Side-chain preferences of a nanobody against a Leptospira STAS domain

A leucine at the end of a helix marks the site studied here on a STAS domain-containing protein from Leptospira: the framework, CDR2 and CDR3 of the starting nanobody all converge on it. Every structure and binding effect described below is predicted by computation, and none is measured in a laboratory.

Target sequence: MSDKILVEEKGNTIRVRFMDQILDGNAPELREILADILEKNVQEIYLDLEKVVIVSSLGISRLLSFKNKADEKKMTVKIVNIQDKLKETLKKLMLDQFFGI

Starting nanobody: ELQLVESGGGLVQAGGSLTVSCAASGFTIRNADLGWSRQAPGKERELVAGIYGDDIKLYADTVKGRFTISRDNAKNTLYLQMNSLKPEDTAMYYCARIEFSTHGVDADMYWGQGTQVTVSG

Backbone model:
Amino acid sequence: MSDKILVEEKGNTIRVRFMDQILDGNAPELREILADILEKNVQEIYLDLEKVVIVSSLGISRLLSFKNKADEKKMTVKIVNIQDKLKETLKKLMLDQFFGI
Amino acid sequence: ELQLVESGGGLVQAGGSLTVSCAASGFTIRNADLGWSRQAPGKERELVAGIYGDDIKLYADTVKGRFTISRDNAKNTLYLQMNSLKPEDTAMYYCARIEFSTHGVDADMYWGQGTQVTVSG
Repeated sequence: MSDKILVEEKGNTIRVRFMDQILDGNAPELREILADILEKNVQEIYLDLEKVVIVSSLGISRLLSFKNKADEKKMTVKIVNIQDKLKETLKKLMLDQFFGI
Repeated sequence: ELQLVESGGGLVQAGGSLTVSCAASGFTIRNADLGWSRQAPGKERELVAGIYGDDIKLYADTVKGRFTISRDNAKNTLYLQMNSLKPEDTAMYYCARIEFSTHGVDADMYWGQGTQVTVSG
């Protein structure tokens, strides 16, 4: 059971809200939720990072793998509500380009 | 003890090719986030290539299509293959290990001594 990740599906759109300040890739629920989304017939996926301050290395890896697989299926993945400091970190690593931030 | 040792730099004519290598010790590169940064005279160090999870490879616009990053897990070695070299590519090239901080919103980069690439024109 994950109160830490809230998923809302409306039509061709899914919004995934990360409720913890730390996006930790170790949670089995994260892997399962992302895998389930990839099997849906949706066009747009929004990853809402409003509450997220820190992303672990594994957390980044989970999001990279998810976006890569979504791209293969012609699904658009966008990060929304990212905090400025986290956005700056991703820009230093050219990851902003990958996520379209 | 973590070490990154770059090699393979040299002098090459514009339009030529060169591959630089980075031997890693003290950690396994297999799933590490790694990159190549460069610093030209009078310029700030810039990341030009990165290799991330699932071997996702990202490049700065200035080198896209000309440079290829890769890793050989058996040799614990990172490579940067540089084709169609230009005089503007002249720089000290540094292998970088990228670690996302668990104490803040930043990422740390650790790099070696560098290897000089000089493109004459």

Numbering runs sequentially along each chain, not by an antibody scheme. The leucine is target L93, met by binder L47, Y52, I98 and F100. Each mutant is made from, and compared with, the running best, which is initially the starting design.

The first mutant combines G50K and F100I. Binder G50, in CDR2, only grazes target M94, whereas F100, in CDR3, rests against target S56, S57, I60, L93 and L95. Predicted affinity decreases sharply. No reliable pose emerges, so a buried charge and the loss of a well-fitted ring remain possible causes that cannot be separated.

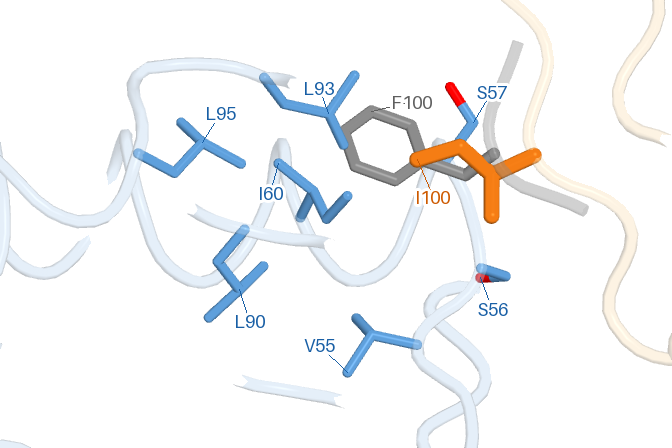
F100I beside target S56, S57, I60, L93 and L95, with the old side chain gray, the new one orange and target residues blue. In every panel, a dashed line is a polar contact in that particular model; only those that persist from model to model count as bonds in the text.

Y52L and F100M replace the same phenylalanine along with binder Y52, which lies against target L64 and L95 and hydrogen-bonds to the backbone of L93. Computed binding goes down by a wide margin, again without a dependable pose. Both replacements are hydrophobic, which suggests that hydrophobicity alone cannot substitute for this pair of aromatic rings.

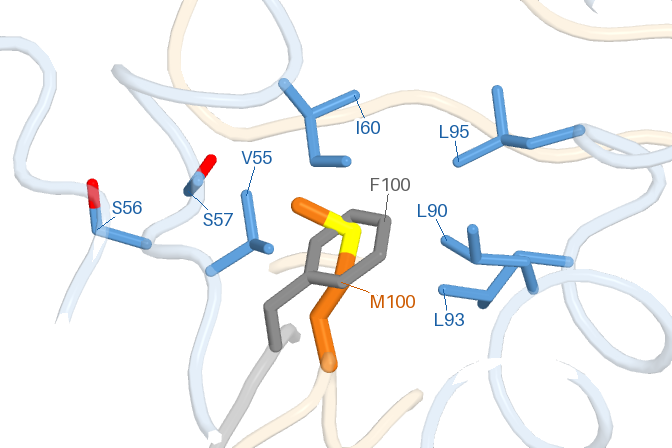
F100M among target residues including S56, S57, I60, L93 and L95.

Pairing G50L with Y52L alters the glycine near target M94 and the tyrosine on target L64 and L95. Predicted affinity decreases. In a shifted pose, binder L50 only brushes target L64, L95 and F98, while L52 settles on target S61 and L64. Leucine lacks the tyrosine's hydroxyl, and extra bulk at position 50 may push the nanobody aside.

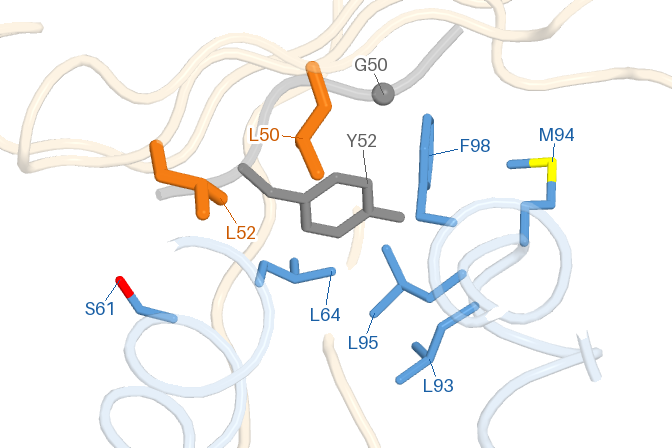
G50L and Y52L with target S61, L64, L93, M94, L95 and F98.

L58F enlarges a binder CDR2 leucine that sits against target M94, L95 and F98. With this change, computed binding goes down. The ring contacts target L64, L95 and F98 as the pose shifts. Binder D54 gains a salt bridge to target R62, but hydrogen bonds to target L93 and S65 disappear, so accommodating the ring seems to cost more than it returns.

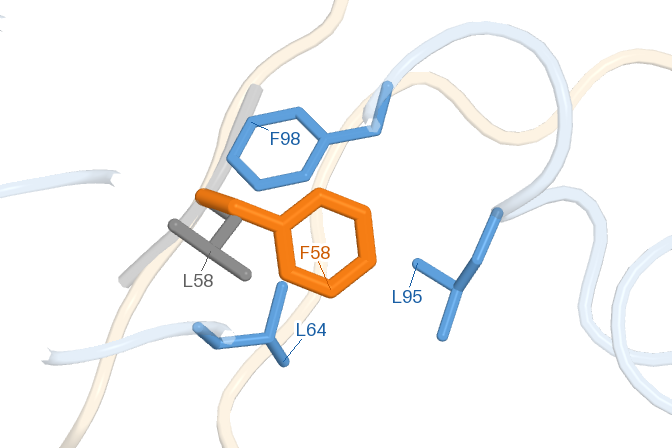
L58F against target L64, L95 and F98, with the old binder laid onto the new pose.

T102I changes a CDR3 threonine in marginal contact with target I54. Predicted affinity is essentially unchanged, and the mutation is not kept. Isoleucine makes the same glancing contact, probably burying too little surface for its greater hydrophobicity to matter.

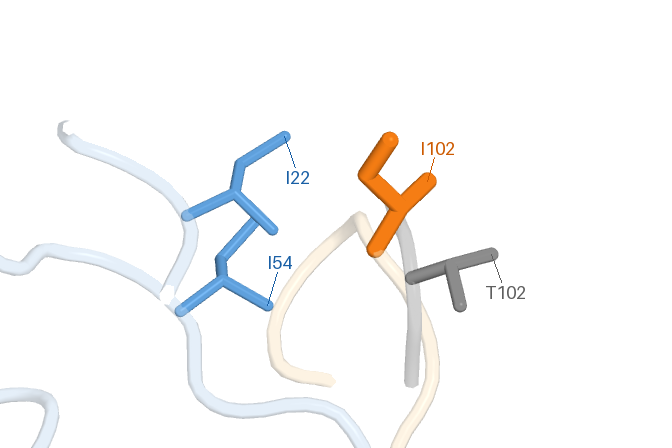
T102I near target I22 and I54.

G50W puts the largest side chain in place of the glycine that skims target M94. Computed binding goes down, and the complex cannot be modelled with confidence. Every mutant that enlarges position 50 has fared worse, consistent with limited room there, although only this one isolates the position.

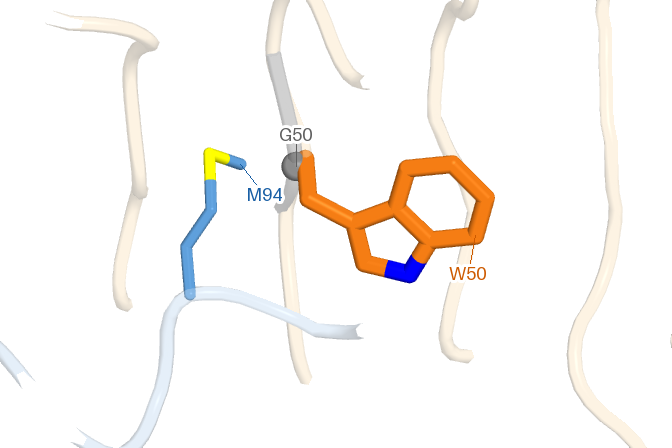
G50W beside target M94, with the mutant laid onto the earlier design's pose.

G53A and I56V both fall in CDR2, where G53 scarcely reaches target S61 and L64, and I56 leans on target L64, N68 and F98. Predicted affinity increases, and this mutant becomes the running best. Binder A53 meets target L58 and hydrogen-bonds through its backbone to target S61, while V56 lies on target L64 and S65. The pose shifts, adding a hydrogen bond from binder D33 to target S57 and a salt bridge from binder D54 to target R62, at the expense of some contact with target L93 and L95. Those polar gains also accompany L58F, so they are unlikely to be the whole explanation; a closer fit of CDR2 to the helix may contribute.

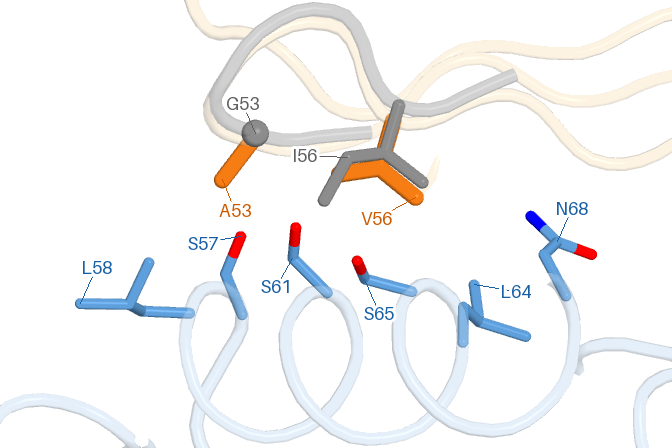
G53A and I56V with target S57, L58, S61, L64, S65 and N68, the old binder laid onto the new pose.

D54G and V105M alter the aspartate paired with target R62 and a CDR3 valine resting on target K85. Computed binding goes down. Binder G54 and M105 only skim target N68 and T89, respectively, and the pose shifts, parting binder A53 from target L58. The missing salt bridge is a plausible cause, but the longer methionine may also fit poorly.

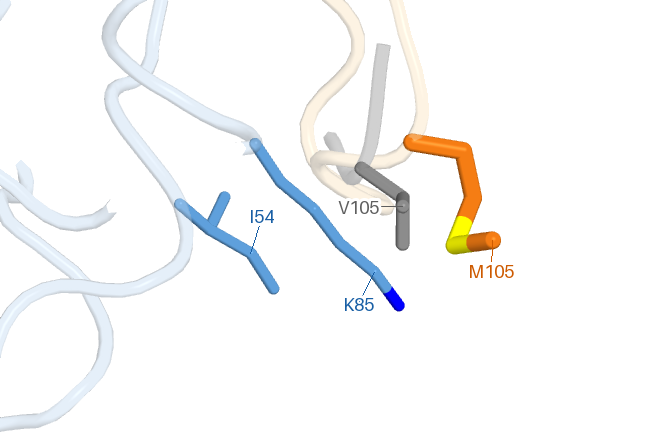
V105M with target I54 and K85.

A107G and M109D change CDR3 residues that both lie against target L93. The decrease in predicted affinity is large. The nanobody adopts a different pose in which neither new residue holds a consistent target contact. Removing a methyl group and introducing a charge probably deprives the leucine of its nonpolar surroundings.

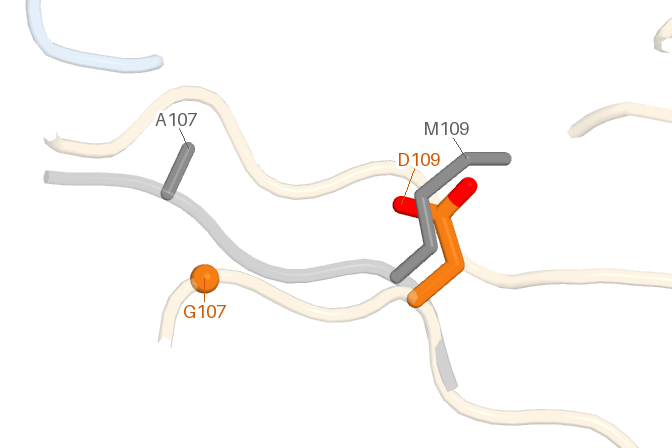
A107G and M109D, with the old binder laid onto the new pose and no target residue near enough to draw.

V105A and M109L replace the valine on target K85 and the methionine on target L93. Computed binding goes up, and both mutations are carried forward. Binder A105 nestles against target K85 and L86, with a backbone hydrogen bond to T89, while L109 lightly touches target K92 and L93. The backbone of binder A107 also gains a hydrogen bond to target K92. A smaller residue at 105 may let the loop approach the helix, though neither mutation is tested alone.

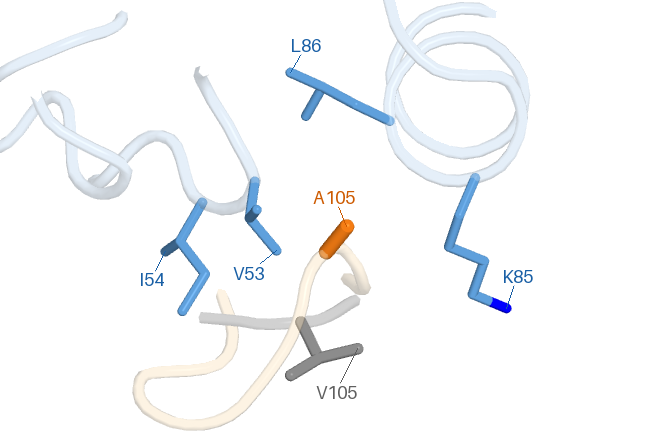
V105A with target V53, I54, K85 and L86.

G104S adds a small polar side chain to a glycine on the fringe of target V53 and I54. Predicted affinity increases, making this the running best. The serine only grazes target I54, and the contacts do not explain the gain. One possibility is that serine, being less flexible than glycine, steadies the loop.

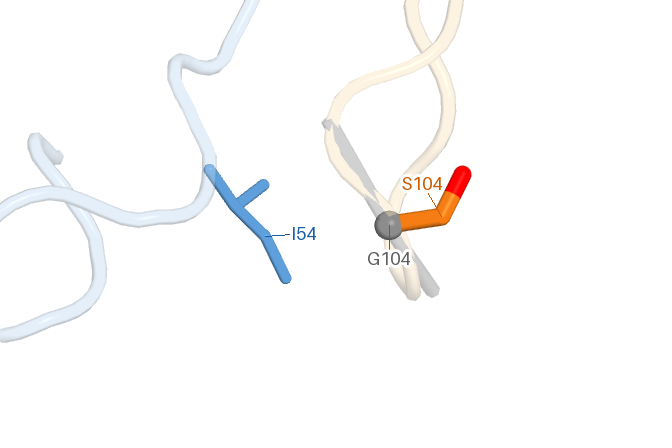
G104S beside target I54.

A53G restores glycine in place of the alanine that contacts target L58 and hydrogen-bonds to target S61. Computed binding goes down steeply. Both interactions vanish, leaving faint contact with target S61 and L64. This single mutation isolates the alanine's value in the running best: its methyl group probably fills a small space and helps hold the backbone in a bonding conformation.

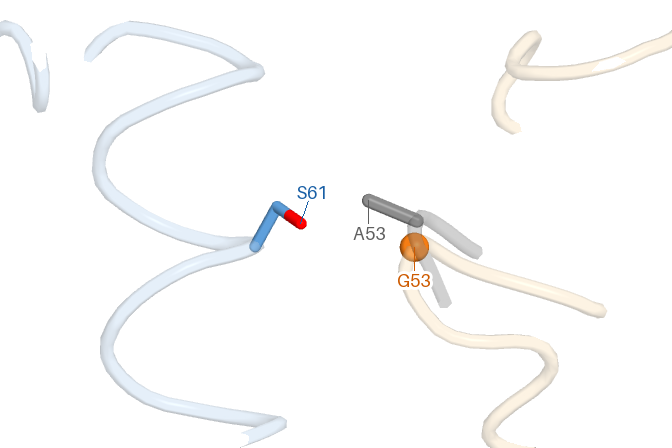
A53G beside target S61, with the old binder laid onto the new pose.

D33L and S104M replace the CDR1 aspartate hydrogen-bonded to target S57 and the serine bordering target I54. Predicted affinity decreases greatly. Binder L33 merely brushes target S57, I60 and S61, M104 stays peripheral, and binder A107 and L109 lose their hold on target K92. A leucine side chain cannot accept a hydrogen bond, which likely accounts for part of the loss.

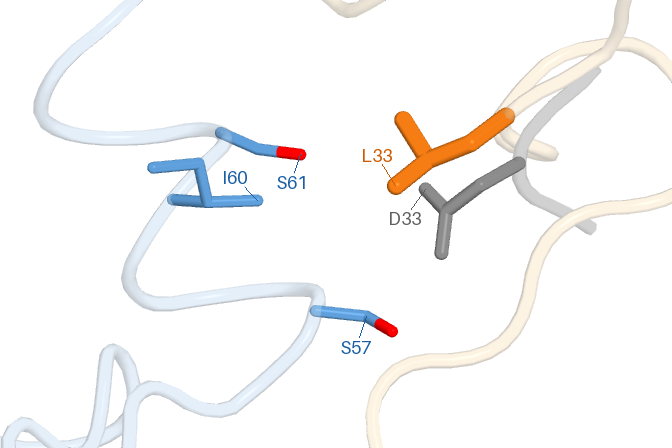
D33L with target S57, I60 and S61.

Y52F and S101A each remove a hydroxyl, from the tyrosine on target L64 and from a serine at the edge of target I54 and V55. Here computed binding goes down. Binder F52 contacts target I60, S61 and L64, and A101 remains marginal, but binder A53 loses its interactions with target L58 and S61. The ring may resettle at its neighbour's expense, although an effect of S101A cannot be excluded.

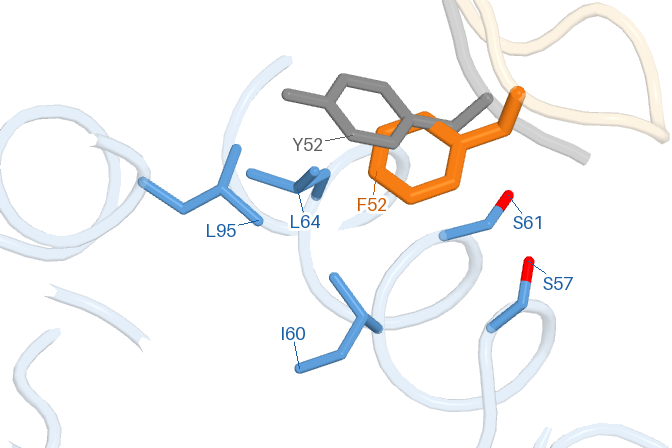
Y52F with target S57, I60, S61, L64 and L95.

S104M on its own replaces the serine that just reaches target I54. Predicted affinity decreases. Methionine engages that residue no better, and the contacts offer no clear cause; a long nonpolar chain may be poorly suited to this edge. The loss is smaller than when D33L accompanies it, which implies that D33L carries a cost of its own.

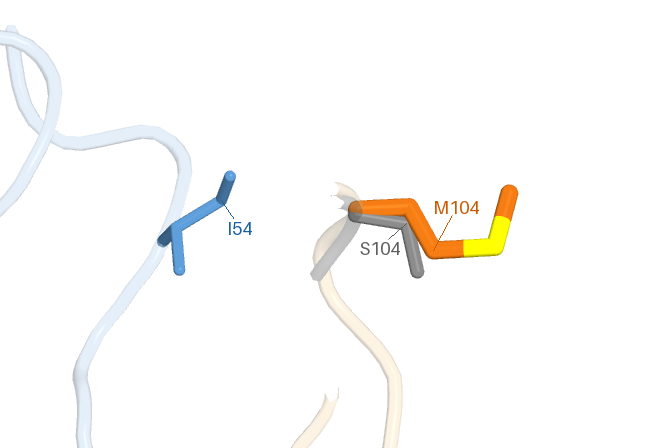
S104M beside target I54.

I98Y and S101M enlarge an isoleucine lying against target L93 and the serine bordering target I54 and V55. Computed binding goes down a long way. Binder Y98 still meets target L93 and M101 hardly reaches I54, while binder A105 and L109 lose contact with target L86 and K92, respectively. Bulk at either position may distort CDR3.

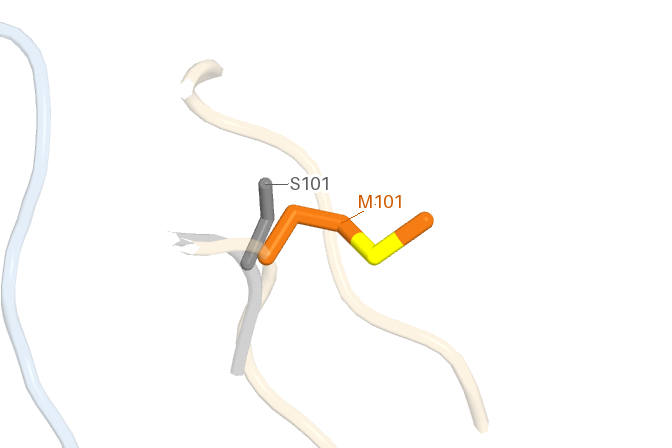
S101M, with no target residue near enough to draw.

The overall best is the mutant obtained with G104S, which also carries G53A, I56V, V105A and M109L. Its predicted affinity is far above that of the starting design, and its interface is modelled with confidence.

Final nanobody: ELQLVESGGGLVQAGGSLTVSCAASGFTIRNADLGWSRQAPGKERELVAGIYADDVKLYADTVKGRFTISRDNAKNTLYLQMNSLKPEDTAMYYCARIEFSTHSADADLYWGQGTQVTVSG

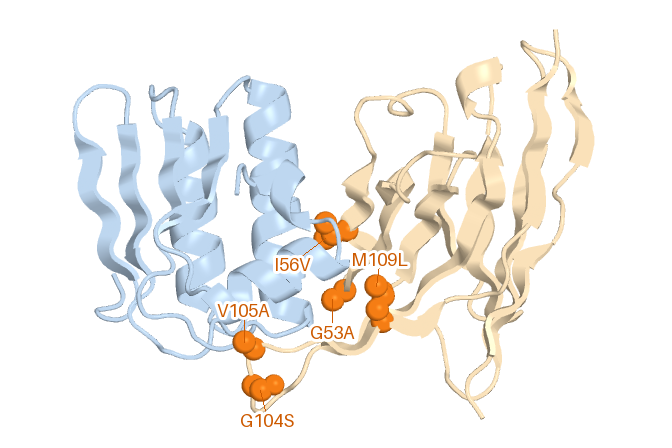
The final complex, with the target pale blue, the binder pale orange and side chains that differ from the start shown as orange spheres.

Taken together, the predictions favor a hydrophobic centre flanked by precise polar contacts. Binder I98, F100 and A107 surround target L93, framework L47 and W111 meet target M94, binder Y52 and V56 cover target L64, and binder L58 lies on target F98. The favored designs retain tyrosine at 52 and phenylalanine at 100, although both are tested only in paired mutations. Aspartates at binder positions 33 and 54 suit target S57 and R62.

Where the loops meet the target's helices, the predictions favor small side chains that allow backbone hydrogen bonds: alanine most clearly at 53 and, on paired evidence, at 105 and 107. Serine is preferred at 104, and the best design keeps a nonpolar residue at 109. They disfavor added bulk at binder positions 50, 58 and 104, enlargement of 98 and 101 together, and mutants that remove either aspartate or bring a charge beside target L93.